# Antibody mutations against an L7Ae-family ribosomal protein

The target was a ribosomal L7Ae/L30e/S12e/Gadd45 family protein from a Candidatus Woesearchaeota archaeon.

Target sequence: MEKLKQDLLESSEKLVFGTERNLKLLKDDRIKRIYITSNCIDTIKEEIKRYALHNGKTEIVELNATNSETGLICKKPFSISVIGLIK

Starting Fv, numbered sequentially along each chain: VH: QVQLVQSGAEVKKPGASVKVSCRASGYTFSDDVLSWVRQAPGQGLEWMGWISLSGGYTDYSQKLQGRVTMTTDTSTNTVYMELRTLQSDDTAVYYCARLVESVDSYDEEYNESVWGQGTTVTVSS VL: DVVMTQSPLSLPVTLGQPASISCRSSQSLVDNQGYTFLNWFQQGPGQSPRRLIYKVSNRDSGVPDRFSGSGSGTDFTLKISRVEAEDVGVYYCMQMSKGPQTFGGGTKVEIK

Structure prediction before any mutation:
Amino acid sequence: MEKLKQDLLESSEKLVFGTERNLKLLKDDRIKRIYITSNCIDTIKEEIKRYALHNGKTEIVELNATNSETGLICKKPFSISVIGLIK
Amino acid sequence: QVQLVQSGAEVKKPGASVKVSCRASGYTFSDDVLSWVRQAPGQGLEWMGWISLSGGYTDYSQKLQGRVTMTTDTSTNTVYMELRTLQSDDTAVYYCARLVESVDSYDEEYNESVWGQGTTVTVSS
Amino acid sequence: DVVMTQSPLSLPVTLGQPASISCRSSQSLVDNQGYTFLNWFQQGPGQSPRRLIYKVSNRDSGVPDRFSGSGSGTDFTLKISRVEAEDVGVYYCMQMSKGPQTFGGGTKVEIK
């Protein structure tokens, strides 16, 4: 959570919200760090981990917060299951 | 299937408080956020605030700040909304509702709108 | 707070005819990620509201395809292609793009 709060403060323009948009970027190895919420669907978690392993240098951060709580922390009135920091 | 079941109607005098309960039933979904929305007689809908079912986060409408408190009992999946210093214009039907959307459309269970049956609160002298 | 203005306030319709409801916001509903969270709800007489449309144009589960949503920025529309008797009630737009969430004033749909 502290890394996400730091990225929100320092690198907000590089943050991409949403699973589909992040999976596309991750497949192209354009993600430096990816955040996964505690209640993210298991098949999505597994897909993210598989691409990150293939890429070799993508940092995965598993949050203790749910997608709804993550939305609130990001000051958004909607839930967010996956957040990526682009390279 | 998520259901939201609210406590029964209340009649109050000005200056009193009311505490309305909303019990979520179905599978465990302690990770959800519930909103409270009220509707005065013959009027539209007014958002009052949110609470996470874990009780970690709340956000209240500015109009009601200082008079409203929302709490949870996680052992029973129940959310409470307390409105203090009641006035006659607080007469309304009070709904709990699951209104949170997701950026991801694949989350169908999470994207479904669920509303409680409503709780009528009447404030009269 | 974002003000949501609906028109008309009252909409008498003939069964089988189309209906259209407008919703305007006081500021753009496109957020900094490019998402727009504009919902439509229906509240039948004596009932709790139910969601019809989310994210401007997506029908909720079980909502008939005669309902459609459109729009962008500040101007949004709900259309009913062929009004049925069960469509009576009050329709509300609601935005979730900017905190706090706000509702339109409602449009009452009645059968002539």

All structures and outcomes were computed by prediction, not measured.

## Round 1

Light-chain Ser97→Arg greatly worsened predicted binding, so the starting design remained the parent. This CDR-L3 serine had only grazed target Pro77. The variant had no reliable pose, leaving the cause uncertain.

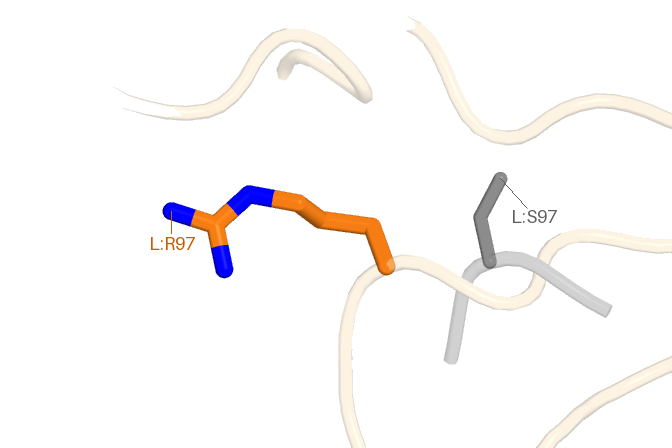
Light-chain Ser97→Arg, with no target residue near enough to draw; close-ups show old side chains gray, new ones orange and target residues blue. Throughout, dashed lines are the polar contacts of just the one model drawn; the text goes by what most predictions agree on, which may be fewer bonds.

## Round 2

Following heavy-chain Asp104→Gln / light-chain Phe37→Tyr, the Fv was predicted to bind far more weakly. Asp104 in CDR-H3 had rested against target Gly18 and Thr19, hydrogen-bonding to the latter's backbone and side chain. Phe37 in CDR-L1 had contacted target Phe78. The variant could not be placed confidently, and neither mutation could be singled out.

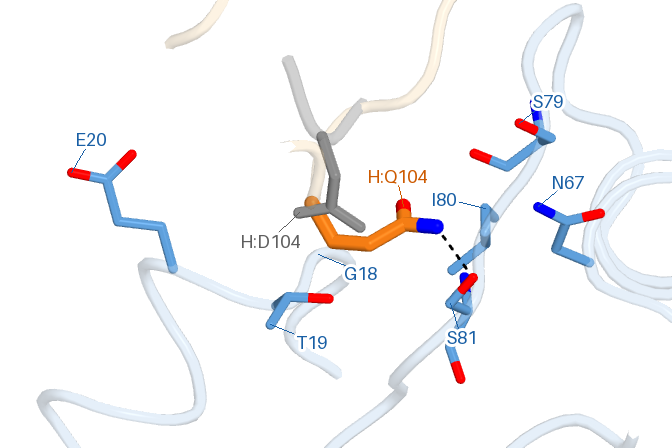
Heavy-chain Asp104→Gln, with target Gly18, Thr19, Glu20 and Ser79.

## Round 3

Relative to the parent, light-chain Ser97→Tyr made the modelled interaction weaker. Tyrosine still only brushed target Pro77, while heavy-chain contacts with target Gly18, Thr66 and Leu72 disappeared. Together with the arginine result, this suggested that position 97 accommodated bulk poorly.

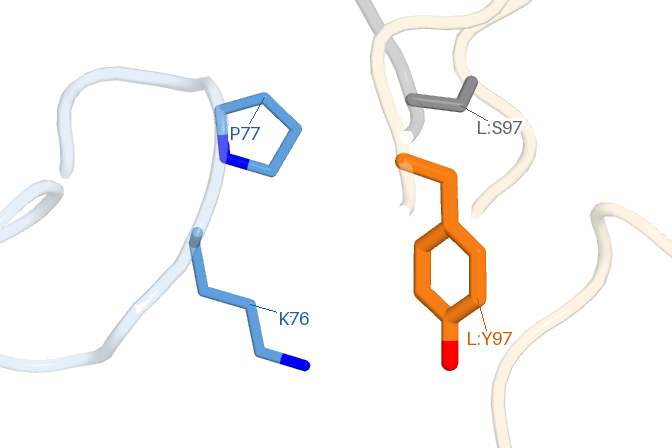
Light-chain Ser97→Tyr, with target Lys76 and Pro77.

## Round 4

Heavy-chain Tyr110→Thr left predicted binding about the same and was not kept. The CDR-H3 tyrosine had hydrogen-bonded to target Ser68 and leaned on Ser79, whereas threonine scarcely reached target Asn67. A new salt bridge between light-chain Asp31 and target Lys76 may have compensated.

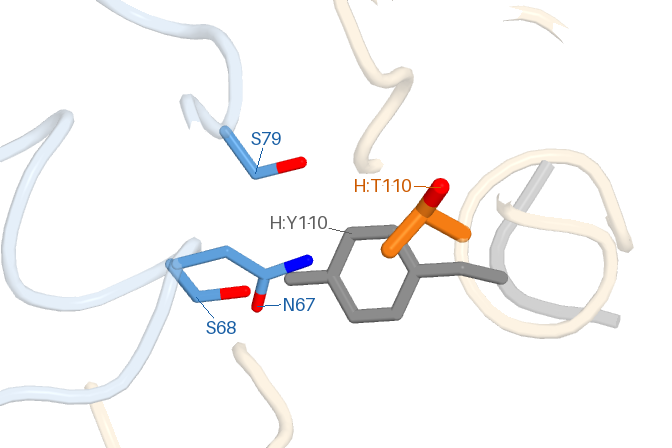
Heavy-chain Tyr110→Thr, with target Asn67, Ser68 and Ser79.

## Round 5

Following heavy-chain Asp104→Ser, the Fv was expected to bind more weakly. No dependable pose emerged, but this single change suggested that the aspartate mattered. Its carboxylate could accept hydrogen bonds from target Thr19 in a way a shorter, neutral serine probably could not.

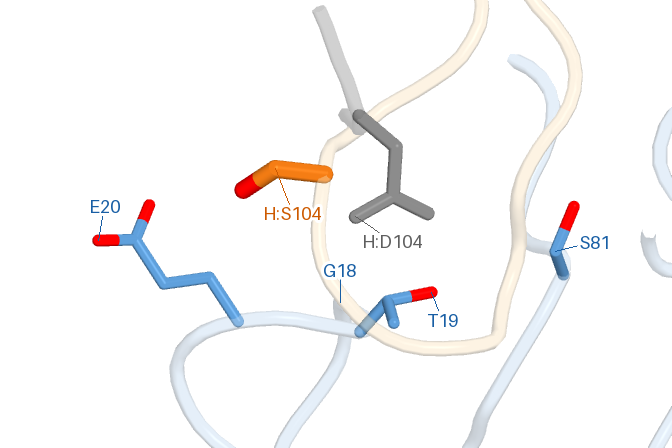
Heavy-chain Asp104→Ser laid onto the parent's pose, with target Gly18, Thr19, Glu20 and Ser81.

## Round 6

Against the parent, heavy-chain Tyr57→Lys / light-chain Phe37→Gln made the predicted interaction much weaker. Tyr57 in CDR-H2 had covered the target helix at Glu69, Leu72 and Ile73. Replacing two packing rings with flexible polar side chains plausibly cost hydrophobic contact, though the pose was unresolved and the effects inseparable.

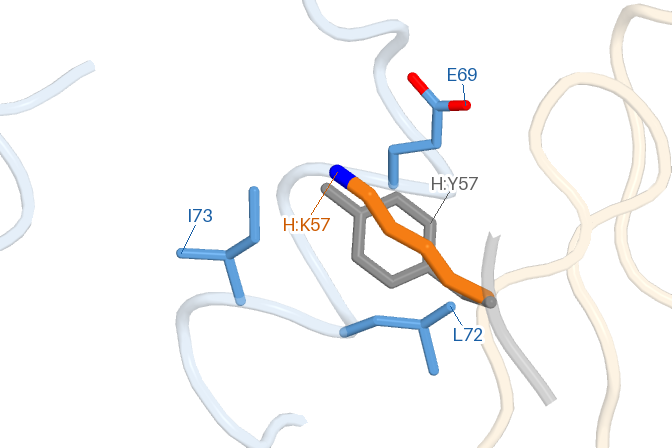
Heavy-chain Tyr57→Lys, with target Glu69, Leu72 and Ile73.

## Round 7

Heavy-chain Tyr110→Asn made little difference to computed binding and was set aside. Asparagine made no lasting target contact. With two smaller replacements tolerated, the tyrosine's contacts with target Ser68 and Ser79 appeared dispensable.

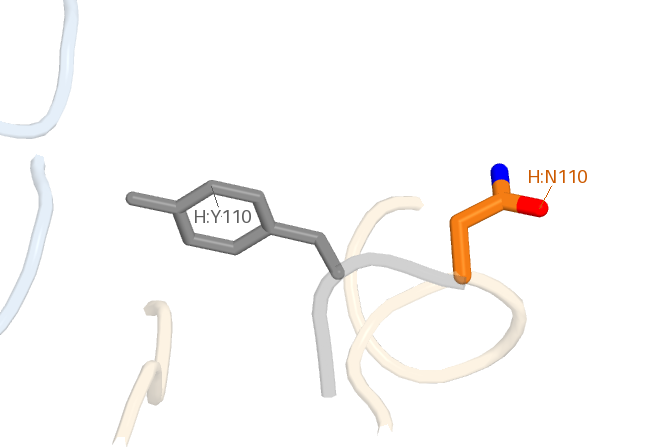
Heavy-chain Tyr110→Asn, with the old binder laid onto the new pose and no target residue near enough to draw.

## Round 8

After heavy-chain Tyr106→Lys, the Fv was predicted to bind about as strongly as before, and the parent stood. The CDR-H3 tyrosine had hydrogen-bonded to target Thr19 and packed against Thr19 and Ile41; lysine only skimmed that patch. Heavy-chain Asp107 gained a hydrogen bond to target Ser81, perhaps offsetting the loss.

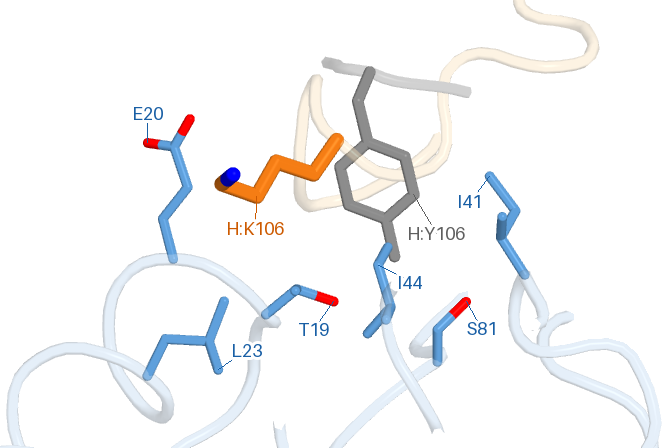
Heavy-chain Tyr106→Lys, with target Thr19, Leu23, Ile41 and Ile44.

## Round 9

Heavy-chain Asp31→Asn left the modelled interaction neither stronger nor weaker and was not retained. This CDR-H1 position traded packing against target Thr66 for a backbone hydrogen bond to target Ser68. Its negative charge seemed unnecessary.

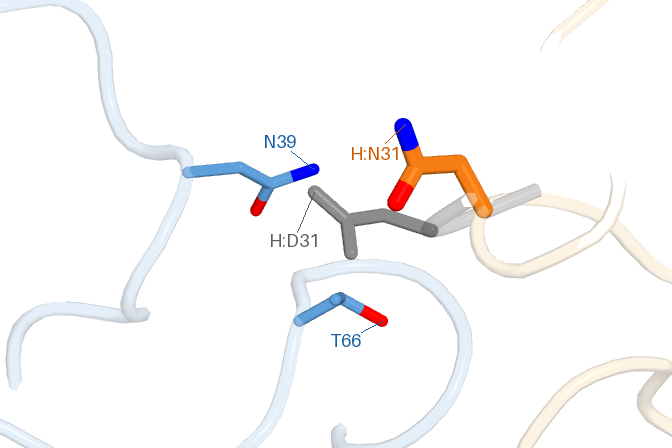
Heavy-chain Asp31→Asn, with target Asn39 and Thr66.

## Round 10

Heavy-chain Ser52→Thr improved predicted binding, and this variant became the parent. The CDR-H2 serine had hardly met target Glu69, but threonine packed against it. The added methyl group probably filled space beside the helix while preserving the hydroxyl. Light-chain Asp31 also formed a salt bridge with target Lys76, although a few heavy-chain contacts lapsed.

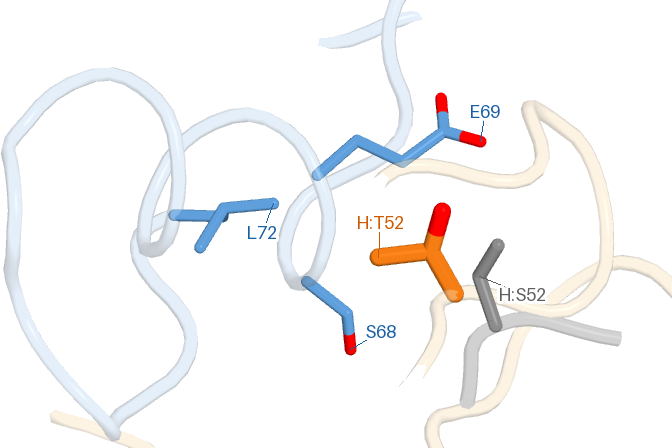
Heavy-chain Ser52→Thr, with target Ser68, Glu69 and Leu72.

## Round 11

Following heavy-chain Leu99→Phe / light-chain Tyr35→Asn, predicted binding was far weaker. Neither residue at CDR-H3 position 99 held a target contact. Tyr35 in CDR-L1 had hydrogen-bonded to the backbone of target Phe17 and packed against Phe17 and Arg21. Asparagine lost all of this, and light-chain Asp31 and Asn32 released target Lys76. That implicated CDR-L1, without excluding an indirect effect of Phe99.

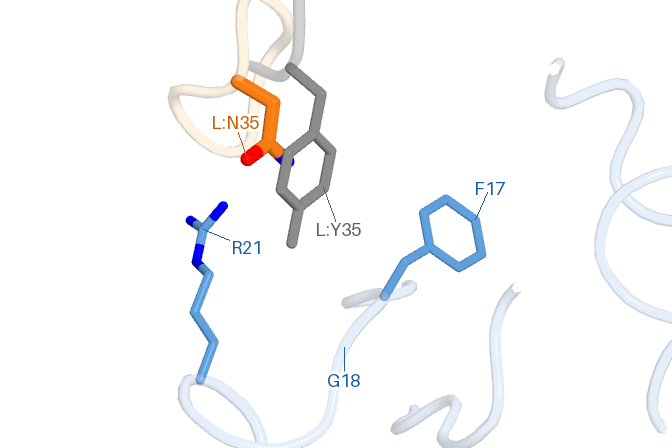
Light-chain Tyr35→Asn, with target Phe17, Gly18 and Arg21.

## Round 12

Relative to the parent, heavy-chain Thr52→Arg / Gly55→Tyr made the computed interaction far weaker. Thr52's packing and Gly55's backbone hydrogen bond, both with target Glu69, gave way to hydrogen bonds from Arg52 to target Ser68 and from Tyr55 to Glu69. Both newcomers touched target Leu72. However, heavy-chain Val33 and Tyr57 lost helix contacts, suggesting that the combined bulk displaced neighbours.

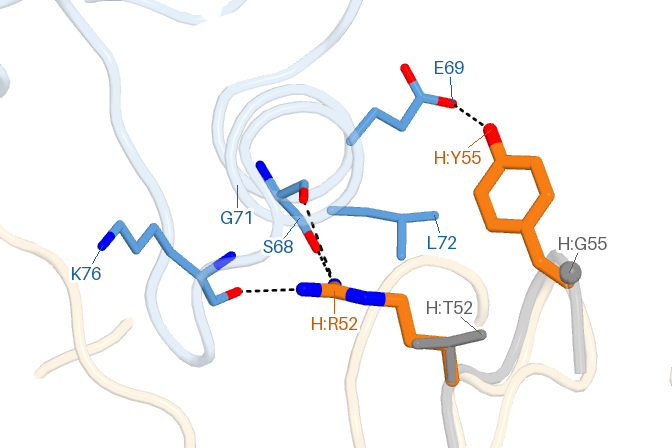
Heavy-chain Thr52→Arg / Gly55→Tyr, with the old binder laid onto the new pose, beside target Ser68, Glu69 and Leu72.

## Round 13

Light-chain Met96→Pro worsened predicted binding. Both residues contacted target Pro77, but light-chain Gln101 lost its own contact there. Proline's constrained backbone may have reshaped CDR-L3.

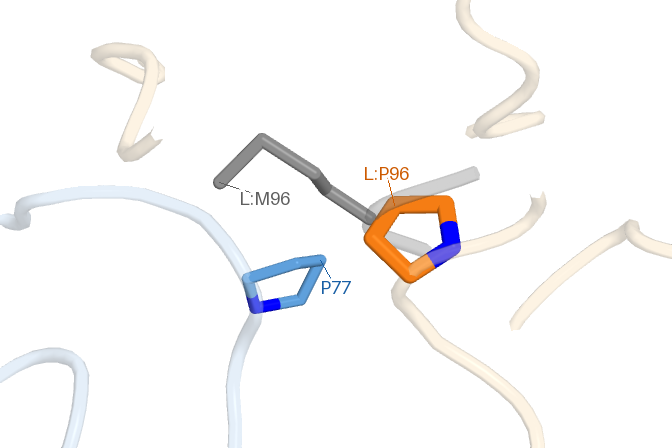
Light-chain Met96→Pro, with target Pro77.

## Round 14

Following heavy-chain Asp107→Glu, the Fv was predicted to bind more strongly, and the mutation joined Thr52 in the parent. The CDR-H3 aspartate had by now only grazed target Asn67 and Ser81; glutamate hydrogen-bonded to both. One extra methylene apparently brought the same charge within reach.

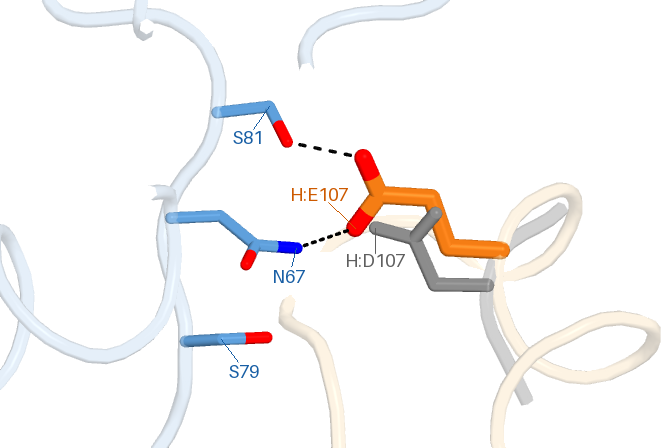
Heavy-chain Asp107→Glu, with target Asn67, Ser79 and Ser81.

## Round 15

Compared with the parent, light-chain Phe37→Trp made the modelled interaction much weaker. Tryptophan still met target Phe78, but light-chain Asp31 lost its salt bridge to target Lys76, and heavy-chain Thr52 and Asp59 lost contacts with target Glu69 and Leu72. CDR-H3 gained contacts, so the larger ring may have shifted the whole fit.

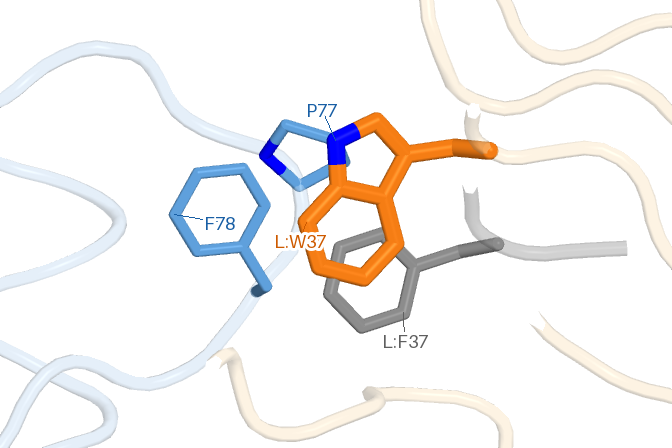
Light-chain Phe37→Trp, with target Pro77 and Phe78.

## Round 16

Heavy-chain Val103→Ile / light-chain Met96→Arg improved predicted binding, and both were kept. Isoleucine in CDR-H3 preserved valine's packing against target Phe78 but lost the backbone hydrogen bond with target Ser79. Arginine packed against target Pro77, which methionine had only brushed in this parent. Heavy-chain Trp50 and Asp31 gained contacts with target Lys75 and Thr66, respectively. The interface seemed to have resettled, and neither mutation could be credited alone.

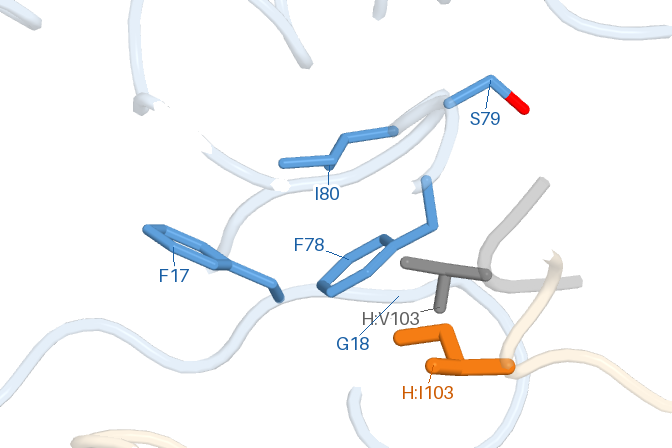
Heavy-chain Val103→Ile, with target Phe17, Gly18, Phe78, Ser79 and Ile80.

## Final design and target preferences

The best design carried heavy-chain Ser52→Thr / Val103→Ile / Asp107→Glu and light-chain Met96→Arg. It had a confidently modelled interface and was predicted to bind far better than the start.

Final Fv: VH: QVQLVQSGAEVKKPGASVKVSCRASGYTFSDDVLSWVRQAPGQGLEWMGWITLSGGYTDYSQKLQGRVTMTTDTSTNTVYMELRTLQSDDTAVYYCARLVESIDSYEEEYNESVWGQGTTVTVSS VL: DVVMTQSPLSLPVTLGQPASISCRSSQSLVDNQGYTFLNWFQQGPGQSPRRLIYKVSNRDSGVPDRFSGSGSGTDFTLKISRVEAEDVGVYYCMQRSKGPQTFGGGTKVEIK

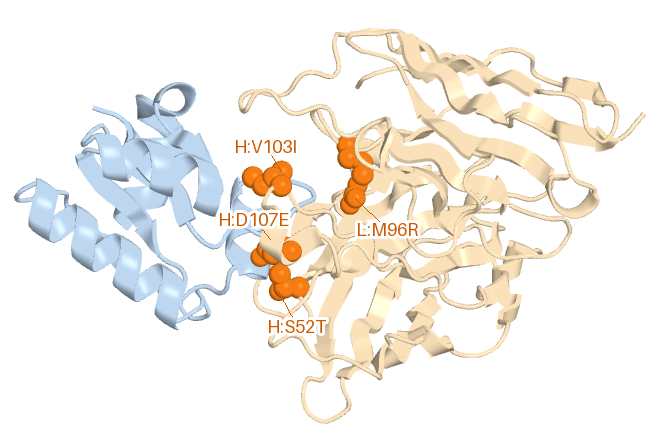
The final complex, with the target pale blue, the binder pale orange and mutated side chains as orange spheres.

At the target's Lys75–Phe78 loop, the predictions favored hydrophobic packing on Pro77 and Phe78, supplied by heavy-chain Trp50 and Ile103, light-chain Phe37 and probably the stem of light-chain Arg96. Acidic partners, heavy-chain Asp59 and light-chain Asp31, met the two lysines.

Along the target's Ser68–Ile73 helix, they favored compact threonine at heavy-chain 52, flanked by Trp50 and Tyr57. Around target Phe17–Arg21, they favored hydrogen-bonding groups: heavy-chain Asp104, with light-chain Gln33 and Tyr35 alongside. Glutamate was preferred to aspartate at heavy-chain 107, although its hydrogen bonds were absent from the final model. Heavy-chain 31, 106 and 110 tolerated the replacements tried.

The predictions disfavored bulk at light-chain 97, tryptophan at light-chain 37, proline at light-chain 96, serine at heavy-chain 104, and enlarging heavy-chain 52 and 55 together.